Student: The target is a type II toxin-antitoxin system MqsA family antitoxin from a Chloroflexota bacterium, possibly one domain of it.

Target sequence: MDTQEEKMMSCSFCGGELEERLVQHEYRWEGKLFVFEDIPARVCRQCGEKYFDAKVVKAMERAVLCQLKPKRILQVPLFSYSEVAVA

Starting nanobody, numbered sequentially along the chain: QVQLQESGGGLVQAGGSLRLSCAASGSISGIYFTGWYRQAPGKEREFVAGIFDDGGLVYADSVKGRFTISRDNDTVYLQMNSLKPEDTAVYYCAALDRSRGSFGTAYFYWGQGTQVTVSS

All structures and binding effects here are computed predictions, not measurements.

What does the first trial, F108Y in CDR3, do?

Tutor: It is predicted to be tolerated, with no real change. The binder's Phe108 lies against target Trp29 and Leu65. Tyrosine keeps Trp29 and hydrogen-bonds to target Glu30 but leaves Leu65, apparently an even trade. The starting design remains the incumbent, the best so far.

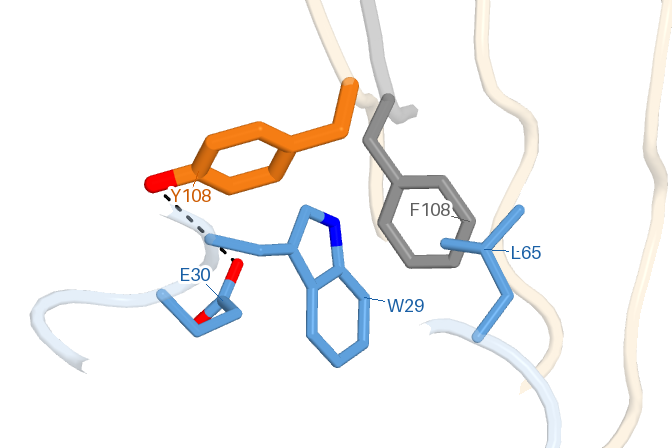
F108Y near target Trp29, Glu30 and Leu65, with the old side chain gray, the new one orange and target residues blue. In every panel, a dashed line is a polar contact in that particular model; only those that persist from model to model count as bonds in the text.

Student: And a larger ring, F108W?

Tutor: Predicted binding is again about the same. Tryptophan rests on target Trp29 and Leu65 as phenylalanine does, so the extra bulk finds no new partner.

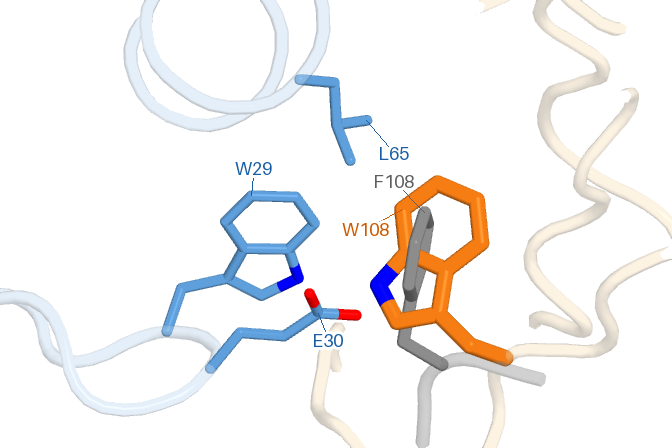
F108W with target Trp29, Glu30 and Leu65.

Student: What about L96P, also in CDR3?

Tutor: The mutation is predicted to be neutral. Leu96 touches target Leu65, and proline adds target Trp29. The binder's Phe103 also reaches target His25, and its Ala106 reaches Trp29, yet these additions bring no advantage, so leucine stays.

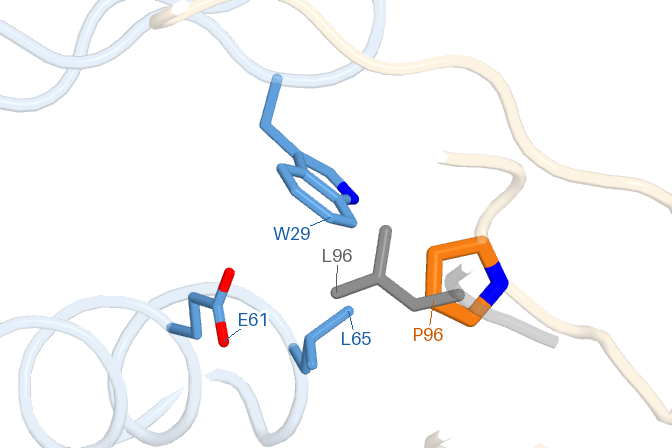
L96P with target Trp29, Glu61 and Leu65.

Student: How does F108S fare?

Tutor: It gives a large predicted gain and becomes the incumbent. The ring's packing on target Trp29 and Leu65 gives way to hydrogen bonds from serine to Trp29 and Glu30. Binder Tyr32 now meets Leu65, Leu96 meets Trp29, and Phe103 meets target His25. Tyr32 loses its hydrogen bond to target Glu61, and binder Phe52 leaves target Cys66. A small polar side chain may let CDR3 settle closer while its neighbours cover the greasy surface.

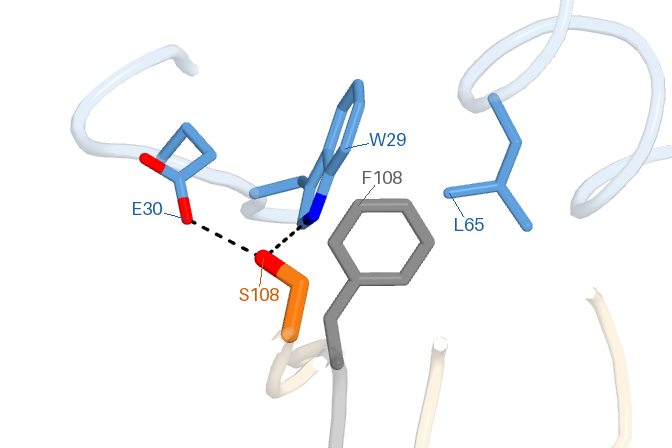
F108S with target Trp29, Glu30 and Leu65.

Student: With Ser108 in place, what does L96V do?

Tutor: It makes little predicted difference and is not kept. Leucine spans target Trp29 and Leu65, while the shorter valine reaches only Leu65. The Trp29 contact seems dispensable at this position.

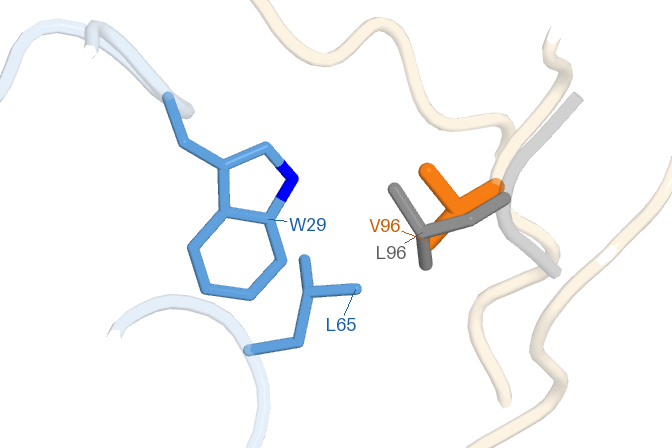
L96V with target Trp29 and Leu65.

Student: And L96R?

Tutor: That is predicted to be severely damaging. Arginine keeps target Leu65 and hydrogen-bonds to target Tyr27, but leaves Trp29. Binder Gly104 and Ala106 lose their backbone hydrogen bonds with target Arg28, and Ala106 comes off Tyr27. Restoring the Tyr32 bond to target Glu61 and the binder Phe52 contact with Cys66 does not compensate. A long, charged side chain in this hydrophobic spot probably pushes CDR3 off the target's strand.

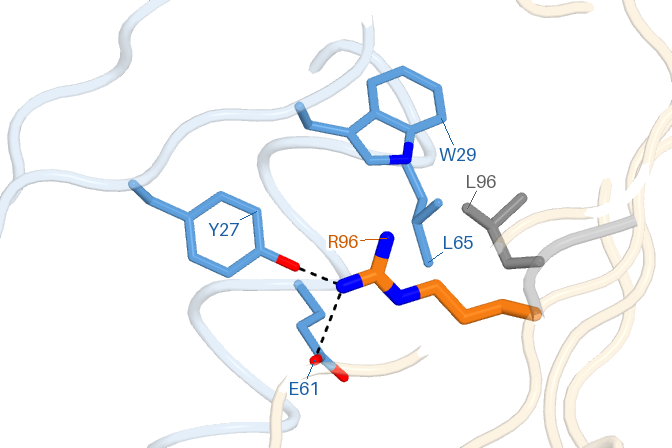
L96R with target Tyr27, Trp29, Glu61 and Leu65.

Student: What happens with L96Y?

Tutor: The result is a poorer predicted binder. Tyrosine touches target Trp29 and Leu65 just as leucine does, and binder Tyr32 regains its bond to Glu61. However, binder Ala106 loses target Tyr27, Trp29 and its backbone bond with Arg28. The ring may be too bulky for the loop to lie flat, so Leu96 stays.

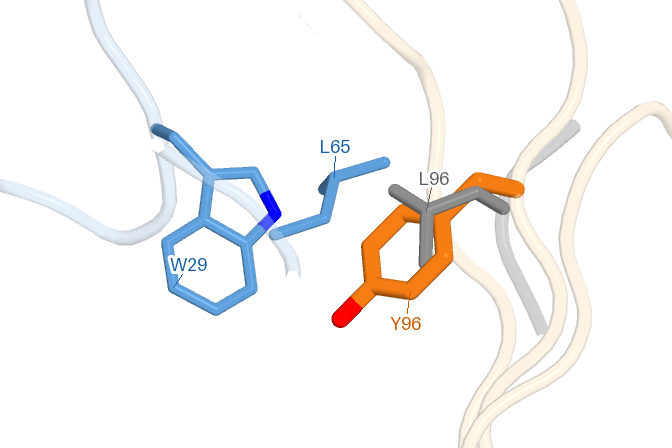
L96Y with target Trp29 and Leu65.

Student: How about S108N?

Tutor: It is predicted to diminish binding sharply. Asparagine still hydrogen-bonds to target Glu30, but only rests against Trp29, where serine forms a hydrogen bond. Binder Gly104 loses its backbone bond with target Arg28, Ala106 leaves Tyr27, and Tyr32 leaves Leu65. Binder Phe103 picks up target Tyr27 and Val57, and binder Phe52 picks up Cys66, without rescuing it. Polarity alone seems insufficient here, and serine's size and geometry probably matter.

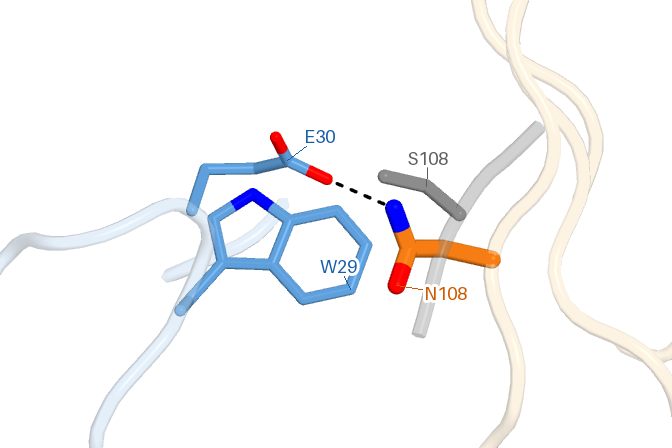
S108N with target Trp29 and Glu30.

Student: What does F103H do, further back along CDR3?

Tutor: It is predicted to be tolerated. Phenylalanine sits against the target's His25 and Phe52, whereas histidine only grazes target His25 and Glu26. That packing apparently contributes little, and the incumbent stands.

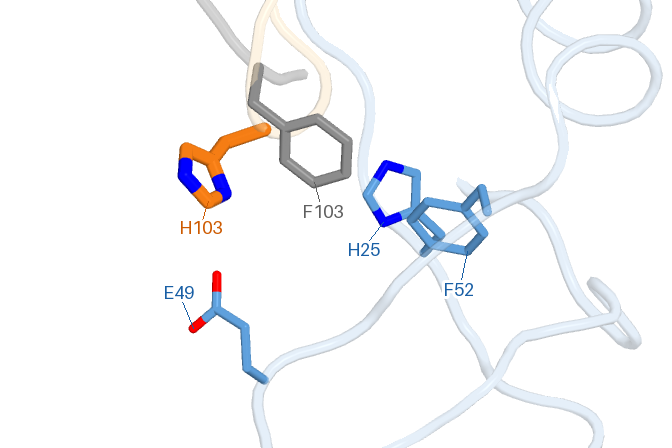
F103H with target His25, Glu49 and Phe52.

Student: The next trial pairs Y32F in CDR1 with D54N in CDR2. How does it do?

Tutor: The pair is less likely to bind, by the model. Phe32 keeps tyrosine's contacts with target Glu61 and Leu65, but neutral Asn54 loses aspartate's salt bridge to target Lys58. Binder Ala106 also loses target Tyr27, Arg28 and Trp29, while Phe103 gains target Val57. The missing charge is a plausible cause, but neither mutation is tested alone. Both are dropped.

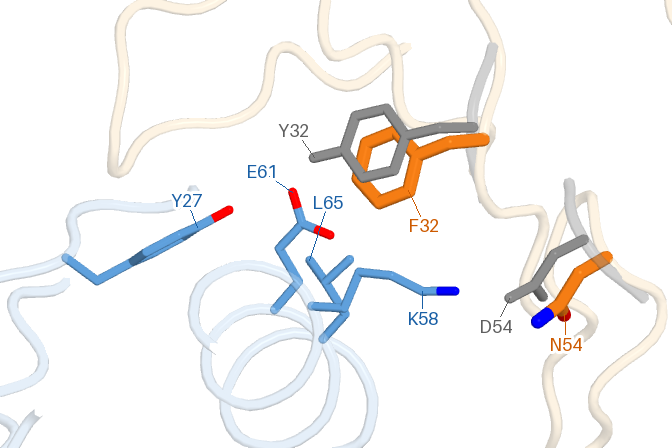
Y32F and D54N with target Tyr27, Lys58, Glu61 and Leu65.

Student: And G56D in CDR2 together with S102G in CDR3?

Tutor: They are predicted to boost binding, and both pass into the new incumbent. Gly56 has no lasting target contact, whereas Asp56 lies against target Lys58 and forms a salt bridge with it. Binder Phe52 also meets that lysine, while Ala106 leaves target Tyr27. Position 102 makes no steady contact as either serine or glycine. The added charge pairing is an attractive explanation, but glycine could help the loop's shape, and the credit cannot be divided.

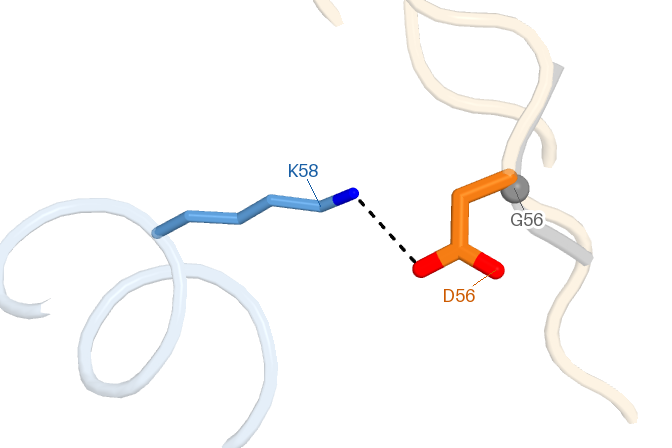
G56D with target Lys58.

Student: What does L96V do on this background?

Tutor: Once more there is no clear predicted change. Valine holds target Leu65 and gives up Trp29, as before. Leucine is retained.

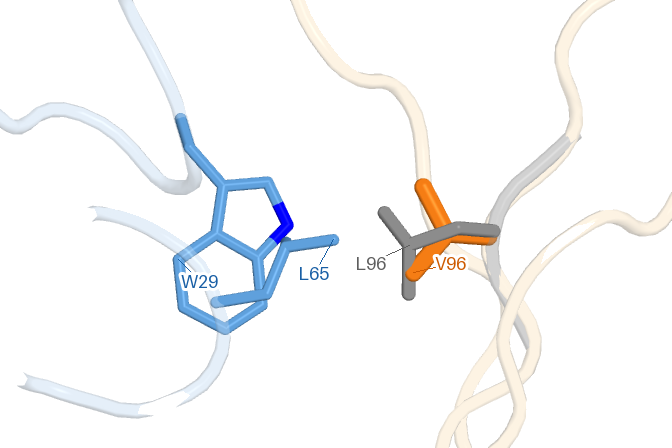
L96V with target Trp29 and Leu65.

Student: And F103L?

Tutor: It is about as likely to bind, by the model. In this incumbent, Phe103 only brushes the target's His25 and Phe52. Leucine packs against that phenylalanine and makes a backbone hydrogen bond to His25, without benefit. As with histidine, the position looks permissive.

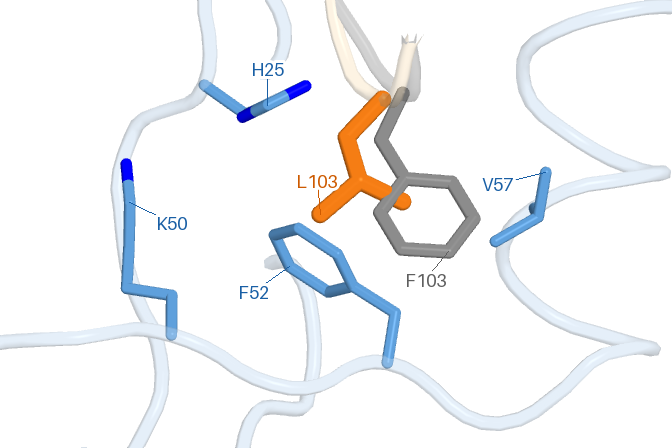
F103L with target His25, Lys50, Phe52 and Val57.

Student: What comes of V58D in CDR2 combined with L96V?

Tutor: The combination is predicted to be neutral and is not adopted. The binder's Asp58 keeps valine's contacts with target Arg62 and Cys66 and adds a salt bridge to Arg62. Val96 again touches only target Leu65, and binder Arg98 loses its salt bridge to target Glu61. The gained and lost bridges might offset each other, though this trial cannot show that.

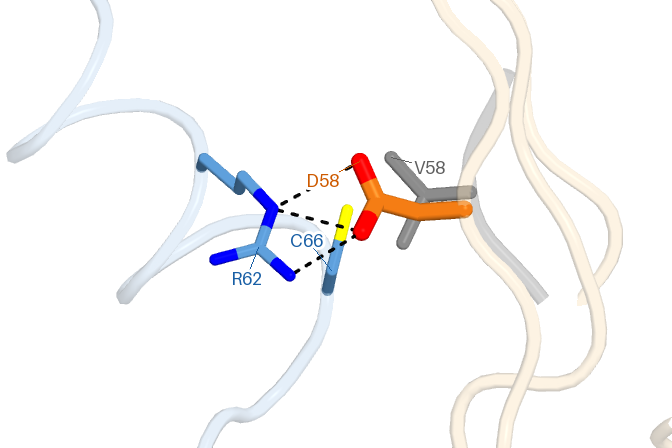
V58D with target Arg62 and Cys66.

Student: What about F33L in CDR1?

Tutor: It brings a large predicted loss. Phe33 covers Leu65 and Cys66 on the target's helix, while leucine reaches only Leu65. Binder Phe52 picks up Cys66, but Asp56 stops packing against target Lys58, and Ala106 loses Trp29 and its backbone bond with Arg28. With both CDR2 and CDR3 disturbed, I infer that the ring helps seat the whole binder.

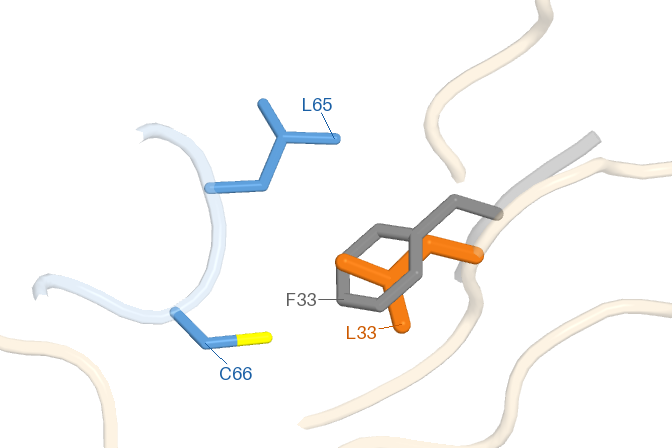
F33L with target Leu65 and Cys66.

Student: And V58D by itself?

Tutor: Predicted binding is essentially unchanged. Aspartate again keeps target Arg62 and Cys66 and bridges to Arg62, this time with no loss elsewhere. So the new bridge brings no net benefit even alone, perhaps because it barely repays the cost of taking the charges out of water. Valine stays.

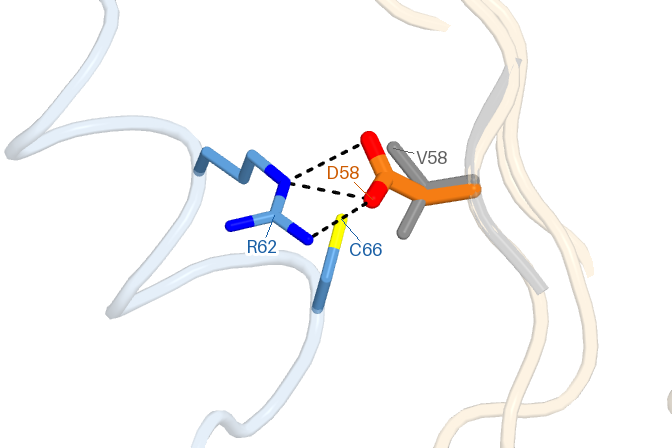
V58D with target Arg62 and Cys66.

Student: How does R98N in CDR3 turn out?

Tutor: It is predicted to be damaging. Arg98 forms a salt bridge with target Glu61, while the shorter, uncharged asparagine finds no stable partner. Binder Ala106 also loses its backbone bond with target Arg28. The bridge itself disappears in the neutral V58D and L96V trial, so the cost may lie partly in how arginine supports the loop.

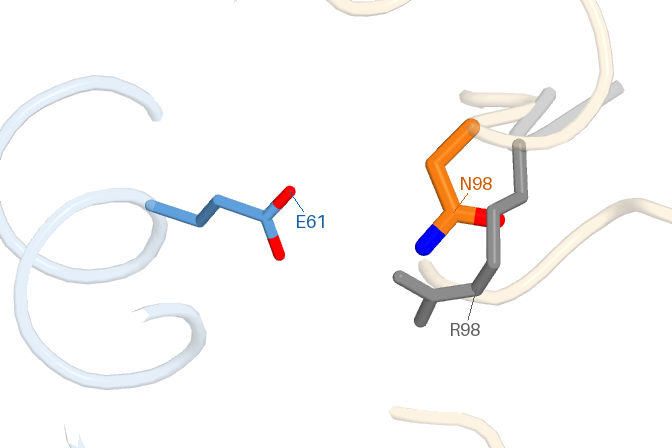
R98N with target Glu61.

Student: And S108F, which restores the starting residue?

Tutor: That makes a poorer predicted binder. Phenylalanine returns to target Trp29 and Leu65, replacing serine's hydrogen bonds to Trp29 and Glu30. Binder Gly104 and Ala106 both lose their backbone bonds with target Arg28, and Tyr32 leaves Leu65. Tyr32 bonds to target Glu61, binder Phe52 touches Cys66, and Asp56 bridges to Arg62, but these fall short. This supports the idea that serine lets CDR3 pair with the target's strand.

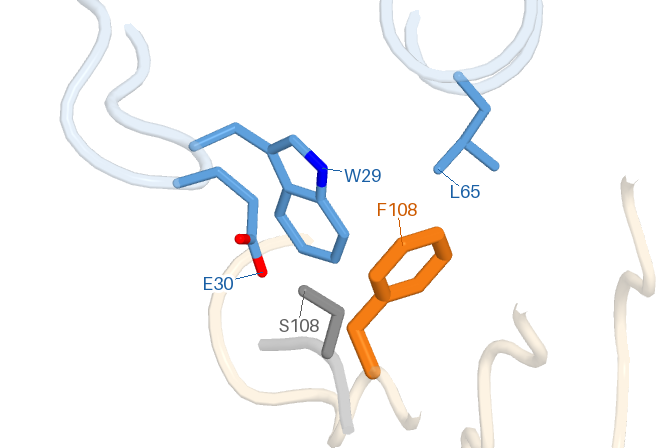
S108F with target Trp29, Glu30 and Leu65.

Student: Which design is best overall?

Tutor: The one carrying G56D, S102G and F108S. It is a far better predicted binder than the start, although its modelled interface is only moderately confident.

Final sequence: QVQLQESGGGLVQAGGSLRLSCAASGSISGIYFTGWYRQAPGKEREFVAGIFDDGDLVYADSVKGRFTISRDNDTVYLQMNSLKPEDTAVYYCAALDRSRGGFGTAYSYWGQGTQVTVSS

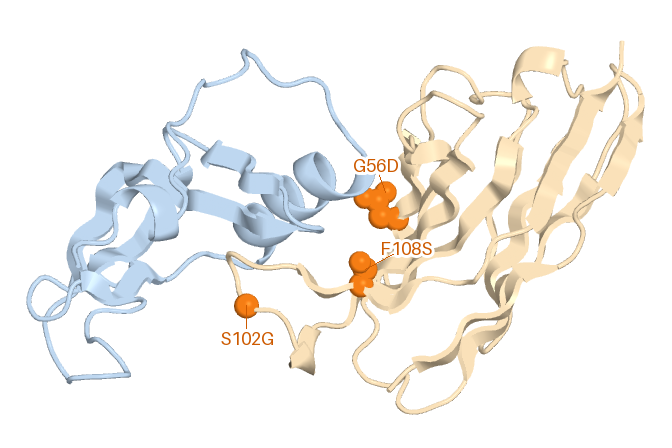
The final complex, with the target pale blue, the binder pale orange and the side chains that differ from the start as orange spheres.

Student: So what does this target want from a binder?

Tutor: The predictions favor a CDR3 that lies close along the target's strand, with Gly104 and Ala106 bonding backbone to backbone with target Arg28. Every mutation or pair predicted to weaken binding loses at least part of that pairing. Position 108 does best with serine, hydrogen-bonded to target Trp29 and Glu30, rather than an aromatic ring or asparagine.

Around target Leu65 and Cys66, they favor hydrophobic cover: phenylalanine at binder position 33 and a modest aliphatic residue, leucine or valine, at 96. Avoid leucine at 33, and arginine or tyrosine at 96. The framework's Tyr37, Arg45, Phe47 and Trp110 also contact the target, around Trp29, Glu30 and Leu65 to Gln67, but are untested.

For the helix's charges, the predictions favor keeping binder Arg98 opposite target Glu61, and Asp54 and Asp56 opposite target Lys58, though the evidence for each aspartate comes from paired mutations. Binder positions 58 and 103 accept the replacements tried, and extra contacts there bring no predicted gain.